Designing a minibinder against an Erwiniaceae regulatory protein

The site on this regulatory protein from Erwiniaceae poses a mixed chemical problem. An exposed strand offers backbone hydrogen bonds, while aromatic, aliphatic and charged side chains crowd around it. A binder has to satisfy the polar groups it buries while fitting the nonpolar surface between them.

Target sequence: MTSENYFIWRADLKSAYDNGSGIAHITRVIEQQLKELELDFYSLFIRHPVPFTRPKTFLYSNYPQNWLEHYWREDFYQLDPVLKICSVPGKVWLWDDEDLSSGQRVFDDARIHGIYHGISCSVMASNRSVGILSMSTANALKNIVLTPEIELKIQYISELTMAALIDINDISMATTKLDLSERELEVLKWTAEGKTSAEISLILSISQNTVNFHQKKMQKRFNAPNKTQIASYAAAIGLI

Starting binder, 76 residues: FVKPARLKGPNGRNIGEAFIISTAGMSIDEQIADLRRNIERARRLADETDDEEEREFYRLLAQSFERIIRELERER

Folding the sequences together gives this model.
């Protein structure tokens, strides 16, 4: 592909996302990209940054329903190499069977259900959710080659999909919001740096009682047992 | 097709929730019917929980399903 053809494709894809609204539209754009790449399936796995111990997770897919039922029945999300390898945002991974150990069973069973070869891409959205887009084929004989063009395309498709989901306020992107005033944010930033209430009082030139008030208010609003948890949540969702 | 699933740790302990959304092999009418069932389930879960954050999440989930139904009805 020439660089001119790539930039035309890039502009056309952006326009395709912008010319519609709603989740059905977003999935149709993804499915058109599958057709252009001569692939059959997509899977978009989305994981919220908080709560840390009970993450909200969403899956959009056109995988066969019997595969999805099998996947969850077998708890394959614990073994799935895609989720392990692509857990760090910015990863592009061409599926292979080498050195998968316990994850090999996931790919063996996927093949039984008609899912053979694929590529996965992880991205972080502006709300700090991580999305993992997988594109795969029902054709056992197809040879997917990870060229620079394919890598760039799946990355851009992934970025635009996550941005489009945010734009329509889809439930998969409806993370916890911390609507903080400028003063509350200042107090929280110094709390996250490990400053005591007395130190924050001096830094911000406000009373220690005022610092304590903001901290307790935030603890109550976010059902947090202490200031450390509030700071951890704020950092995880990108406020600080 | 919307299917909630519990995420389990190695010892079977609940470590989160997953929500599977798939349209493969379903007509528009079947998708709408499934979403209506899940709206009722989400509302019931919101009424049953003592956790305010969890209650609000289930209310938002039901609203999201209602929005998806309206999108699908426009495509009939």
């Amino acid at each position: 592909m020439t660089s001119e053809n790539y930039f035309i494709w890039r502009a056309d894809l952006k326009s395709a996302y912008d010319n519609g609204s709603g989740i059905a539209h977003i999935t149709r754009v993804i499915e058109q990209q599958l057709k252009e790449l001569e692939l059959d399936f997509y899977s978009l796995f989305i994981r919220h940054p908080v709560p840390f111990t009970r993450p909200k997770t969403f899956l959009y897919s056109n995988y066969p329903q019997n595969w999805l039922e099998h996947y969850w029945r077998e708890d394959f999300y614990q073994l799935d190499p895609v989720l392990k390898i692509c857990s760090v945002p910015g990863k592009v991974w061409l599926w292979d069977d080498e050195d998968l150990s316990s994850g090999q069973r996931v790919f063996d069973d996927a093949r039984i259900h008609g899912i053979y070869h694929g590529i996965s891409c992880s991205v972080m959205a502006s709300n700090r959710s991580v999305g993992i887009l997988s594109m795969s084929t029902a054709n056992a004989l197809k040879n997917i080659v990870l060229t620079p063009e394919i890598e760039l395309k799946i990355q851009y498709i992934s970025e635009l999909t996550m941005a489009a989901l945010i734009d329509i306020n889809d439930i998969s992107m409806a993370t916890t919001k911390l609507d903080l005033s400028e003063r509350e944010l200042e107090v929280l930033k110094w709390t996250a740096e490990g400053k005591t209430s007395a130190e924050i009082s001096l830094i911000l030139s406000i009373s220690q009682n005022t610092v304590n008030f903001h901290q307790k208010k935030m603890q109550k609003r976010f059902n947090a047992p202490n200031k450390t948890q509030i700071a951890s949540y704020a950092a995880a969702i990108g406020l600080i | 097709f919307v299917k909630p699933a519990r995420l389990k740790g190695p010892n079977g302990r609940n470590i989160g929730e997953a929500f599977i959304i798939s349209t493969a092999g379903m007509s528009i009418d079947e998708q709408i019917a499934d979403l209506r069932r899940n709206i009722e389930r989400a509302r019931r879960l919101a009424d049953e929980t003592d956790d305010e954050e969890e209650r609000e999440f289930y209310r938002l989930l039901a609203q999201s399903f209602e929005r998806i139904i309206r999108e699908l009805e426009r495509e009939r």

The binder's second strand pairs with the target strand, flanked by the binder's first strand and second helix. Every structure and effect described here is a model's prediction, with no experimental test behind it. Mutations are always in the binder, and each mutant is made from and compared with the current lead, initially the starting design.

1. Q: What does L61P+E71N do in the second helix? L61 rests against target I171, while E71 contacts target G22 and hydrogen-bonds to the backbone of target I23. A: The predicted effect is negative, and the starting design stays. The mutant cannot be placed reliably on the target. Proline may disrupt the helix, although its effect cannot be separated from that of E71N.

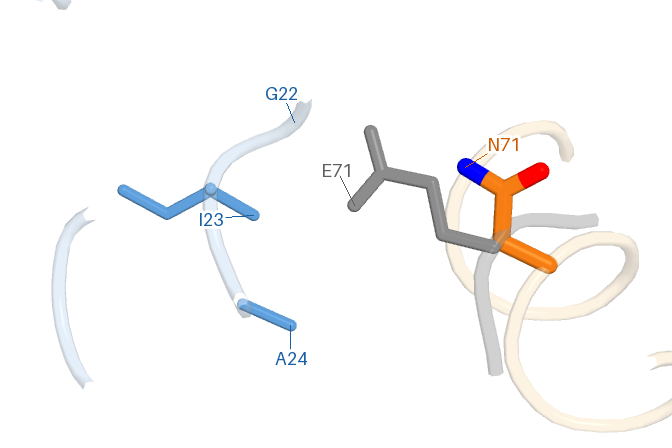
E71N beside target G22, I23 and A24, with the old side chain gray, the new one orange and target residues blue. In every panel, a dashed line is a polar contact in that particular model; only those that persist from model to model count as bonds in the text.

2. Q: How does F1Q+R67L fare? F1, in the first strand, lies against target Q65, and R67, in the second helix, grazes target N169. A: Predicted affinity decreases, so the pair is dropped. No dependable binding geometry emerges, leaving no new contacts to explain the result.

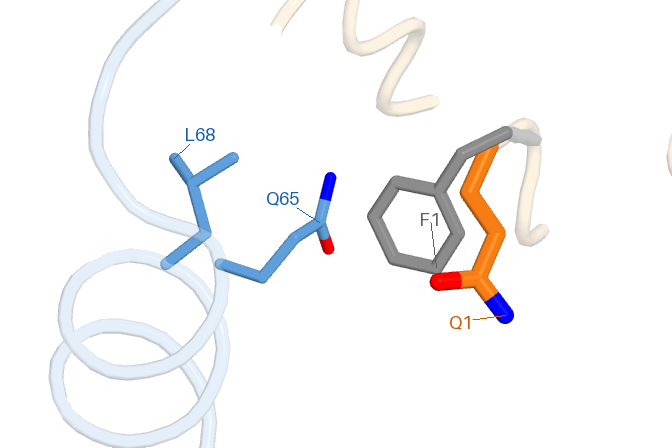
F1Q near target Q65 and L68.

3. Q: What follows when F57Y adds a hydroxyl in the second helix? F57 nestles against target K56, F58 and I171. A: The mutation is expected to reduce affinity and is not kept. The binder's placement becomes uncertain. Perhaps the hydroxyl is hard to accommodate in this particular packing arrangement.

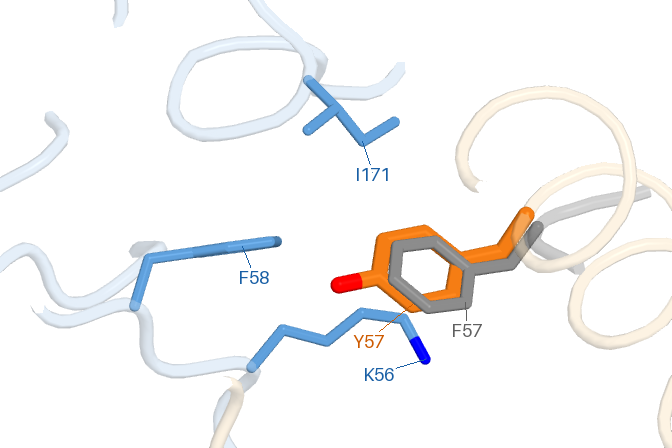
F57Y with target K56, F58 and I171.

4. Q: What comes of E17W+I21Y in the pairing strand? E17 forms a salt bridge with target K56 and pairs with the backbone of target T57. I21 pairs with target L59 and S61 and leans on target Y60. A: Predicted affinity increases greatly, making this the current lead. W17 gives up the salt bridge but lies against target R54 and extends the backbone pairing to target P55. Y21 preserves its predecessor's contacts. Binder F1 gains target L68 and binder F19 gains target Y60, while binder F57 loses target I171. Longer pairing and broader aromatic surfaces probably help, but neither mutation can be credited alone.

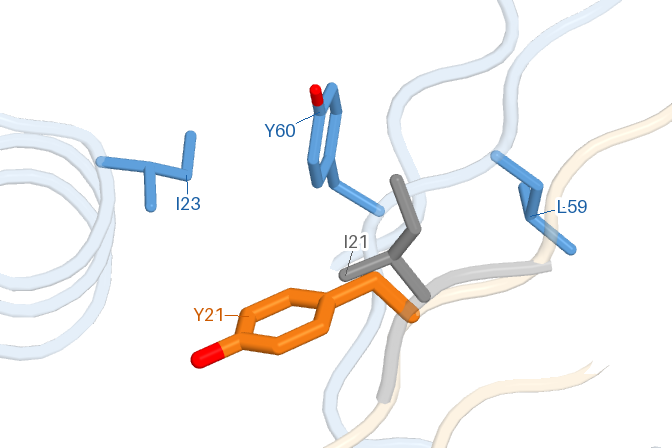
I21Y beside target I23, L59 and Y60.

5. Q: What is the effect of G16A+I68V? G16, in the pairing strand, only brushes target R54 and P55, and I68, in the second helix, contacts target I23. A: The predicted effect is negative, and the current lead stands. A16 makes only glancing contacts, and V68 still reaches target I23. Binder K8 loses its backbone hydrogen bond to target Q78, and binder A18 loses target T57, suggesting a shift of the strands that either mutation could cause.

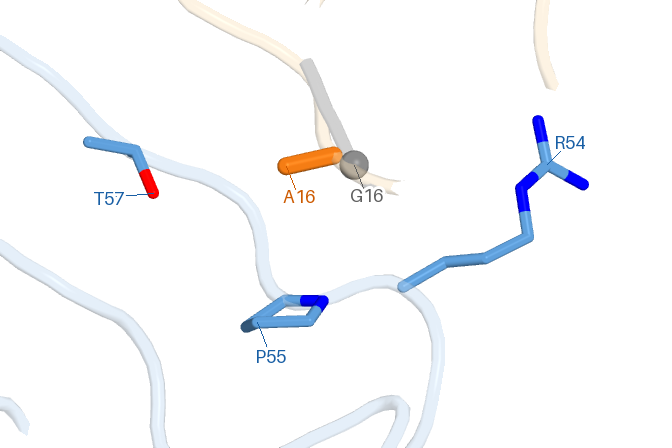
G16A near target R54, P55 and T57.

6. Q: How does F57Y behave in the current lead, where F57 packs only against target F58? A: Predicted affinity is essentially unchanged, and phenylalanine stays. Y57 touches target K56 as well as F58, with no evident benefit. The contrast with mutant 3 suggests that tolerance of the hydroxyl depends on the surrounding interface.

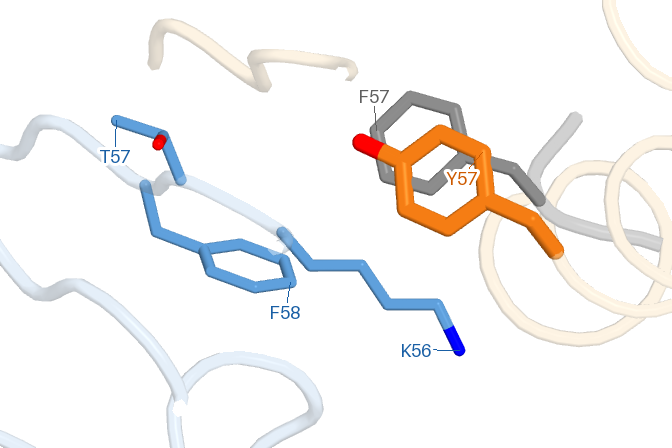
F57Y with target K56, T57 and F58.

7. Q: What happens with I20Y? I20 projects from the pairing strand onto target W72. A: This mutation is expected to reduce affinity sharply and is discarded. The modelled complex is too uncertain to show new contacts. A plausible reading is that compact, nonpolar isoleucine fits beside the target tryptophan, where tyrosine is too long.

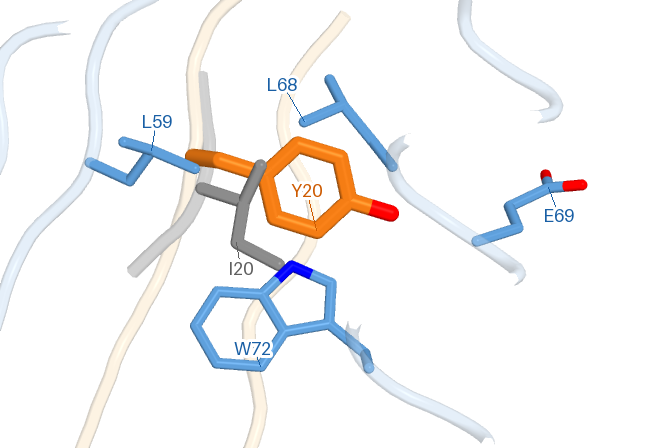
I20Y among target L59, L68, E69 and W72.

8. Q: What does K8R do in the first strand? K8 makes backbone hydrogen bonds with target Y77 and Q78. A: The predicted effect is neutral, so lysine remains. R8 keeps those bonds and adds a salt bridge to target D75, whose attraction may be offset by the cost of shedding water and fixing a flexible side chain.

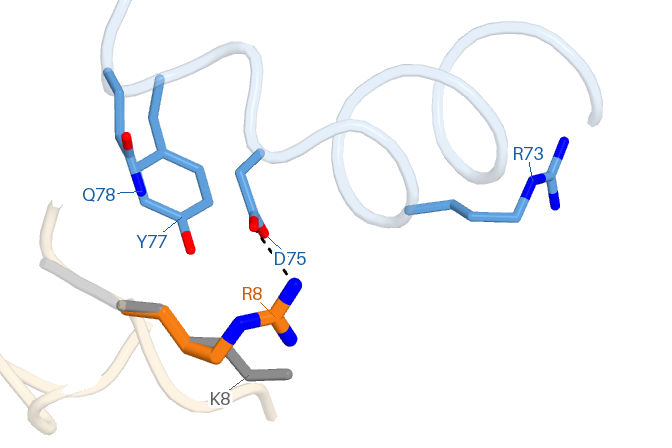
K8R near target R73, D75, Y77 and Q78.

9. Q: How does A18R fare? A18, in the pairing strand, is tucked against target T57 and W72. A: Predicted affinity decreases, and alanine is retained. R18 lies along target W72 and Y77 and forms a salt bridge with target D75. However, binder L7 loses target Y77, and binder K8 loses its bonds to target Y77 and Q78. The long side chain appears to displace the binder's first strand.

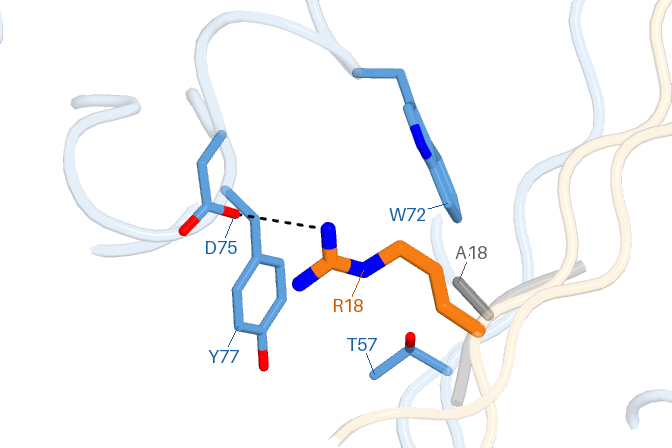
A18R with target T57, W72, D75 and Y77.

10. Q: What follows from D51E? D51 sits in a loop and forms a salt bridge with target R54. A: Affinity is expected to stay about the same, and the mutation is not carried forward. E51 makes the same bridge, so the loop seems to accommodate either length of acid.

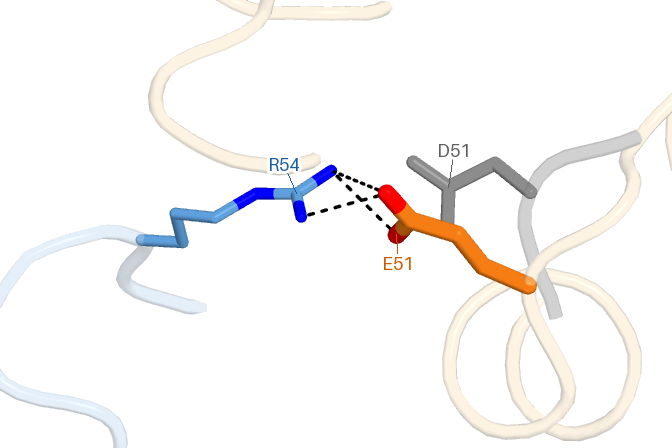
D51E beside target R54.

11. Q: What does I15G+I68W bring? I15, in the pairing strand, skims target T53, R54 and P55, while I68 rests on target I23. A: Predicted affinity holds roughly steady, leaving the current lead in place. G15 grazes only target R54, and W68 spans target I23 and Y60. Among other shifts, binder W17 gains target K56, but binder S22 and A24 lose target S61 and N62, respectively. Gains and losses may cancel.

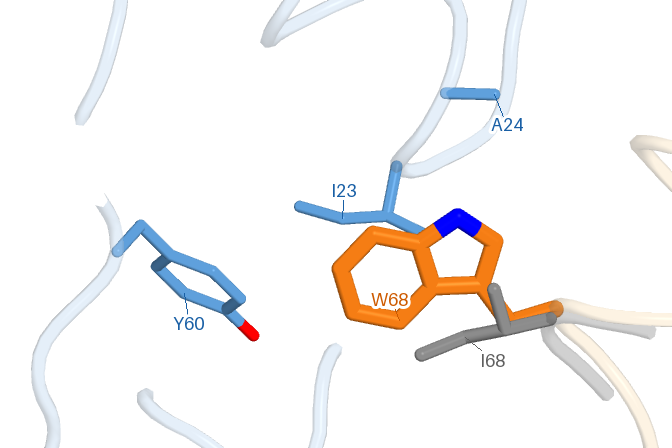
I68W near target I23, A24 and Y60.

12. Q: What is the effect of D51W+S64V? D51 pairs its charge with target R54, and S64, in the second helix, touches target I171. A: The predicted effect is strongly negative, and both mutations are dropped. W51 lies against target P51 and R54 without a salt bridge, while V64 still meets target I171. Binder I68 and E71 lose contacts in the target G22 and I23 patch. Lost charge pairing and a displaced helix could both contribute.

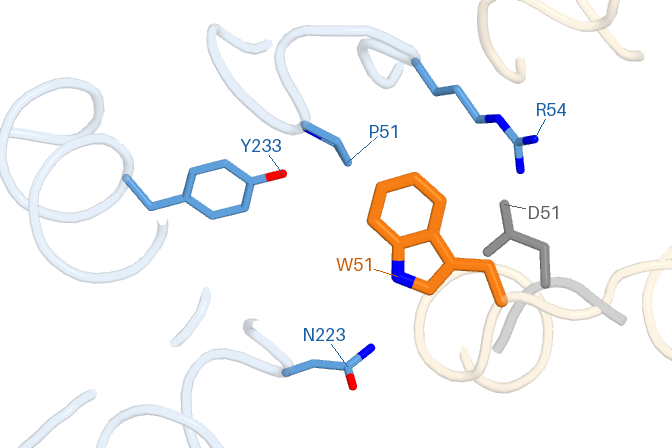
D51W with target P51, R54, N223 and Y233, the old binder overlaid on the new pose.

13. Q: What about E53D+S64V, both in the second helix? E53 has only marginal contact with target R54, and S64 sits against target I171. A: The pair is expected to reduce affinity and is set aside. Both new residues keep those contacts, but binder W17 and E71 lose hydrogen bonds to the backbones of target P55 and A24, respectively. Branched valine, shared with mutant 12, may suit this helix poorly, though it is not tested alone.

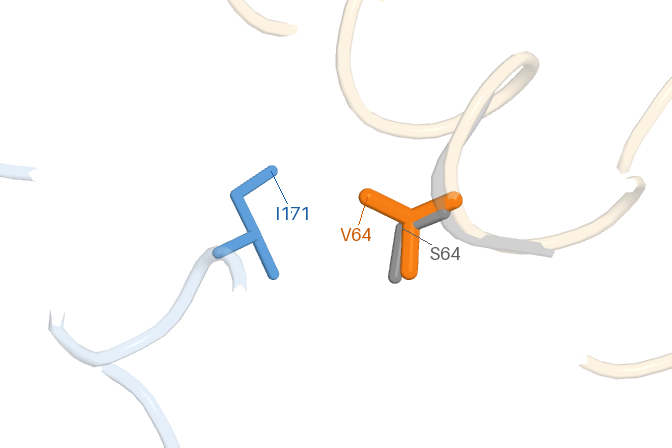
S64V beside target I171.

14. Q: What does S22N do at the end of the pairing strand? S22 hydrogen-bonds to the backbone of target S61 and Y63. A: The predicted effect is positive, and this mutant becomes the current lead. N22 keeps those bonds, adds hydrogen bonds to target S61 and Q65, and fits against target N62 and L68. Binder R67 gains bonds to the backbone of target I168 and N169, although binder A18 and E71 lose target T57 and A24, respectively. The amide probably reaches polar partners that serine's short hydroxyl cannot.

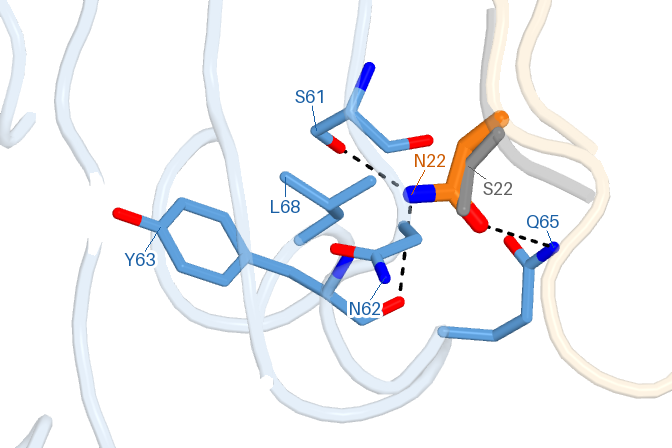
S22N among target S61, N62, Y63, Q65 and L68.

15. Q: How does F19Y+T23M fare? F19 pairs with the backbone of target T57 and L59 and contacts target F58, Y60 and I171. T23, in the following loop, brushes target S61 and Q65. A: The pair is expected to enhance affinity and is kept. Y19 retains the pairing and contacts with target F58 and I171 but leaves target Y60, while M23 only grazes target S61. Binder N22 gains packing against target S61 and loses a backbone bond to target Q65. These contacts do not clearly explain the gain or assign it to either mutation.

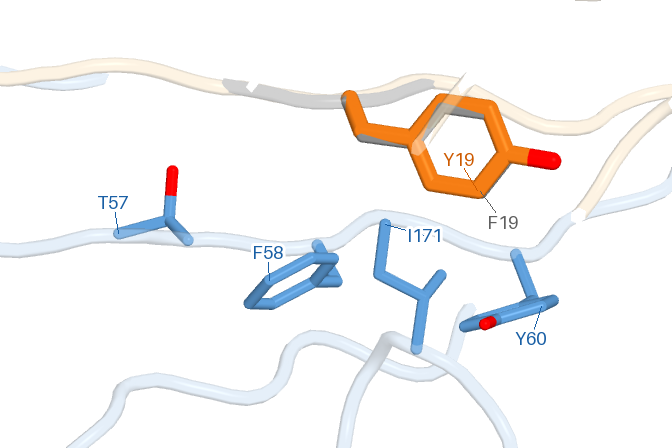
F19Y with target T57, F58, Y60 and I171.

The best design overall carries E17W+F19Y+I21Y+S22N+T23M. Its interface is modelled with confidence, and its predicted affinity is far higher than that of the starting binder.

Final sequence: FVKPARLKGPNGRNIGWAYIYNMAGMSIDEQIADLRRNIERARRLADETDDEEEREFYRLLAQSFERIIRELERER

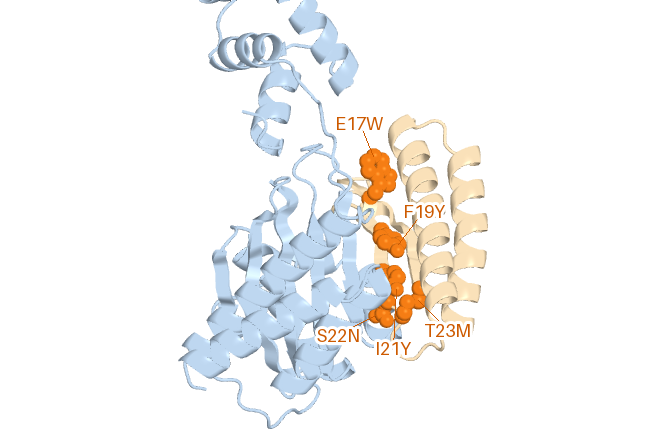
The whole final complex, with the target pale blue, the binder pale orange and side chains that differ from the start as orange spheres.

For this target, the predictions favor a binder strand paired with the backbone of target P55, T57, L59 and S61. They favor aromatic side chains at binder positions 17, 19 and 21, against target R54, F58 and Y60, though that evidence comes from paired mutations. Asparagine suits the polar surroundings of position 22. Small A18 and aliphatic I20 join binder A5 and L7 around target W72. The binder's second helix covers target I171 with L61 and S64, and target I23 with I68, while either acid at binder position 51 complements target R54.

The predictions disfavor arginine at binder position 18 and especially tyrosine at 20, and tyrosine at 57 offers no gain. Proline at 61, valine at 64 and tryptophan at 51 are suspect, but only from paired mutations. Added salt bridges to target D75 bring no predicted benefit, so a new contact is best weighed against the backbone bonds and packing it might disturb.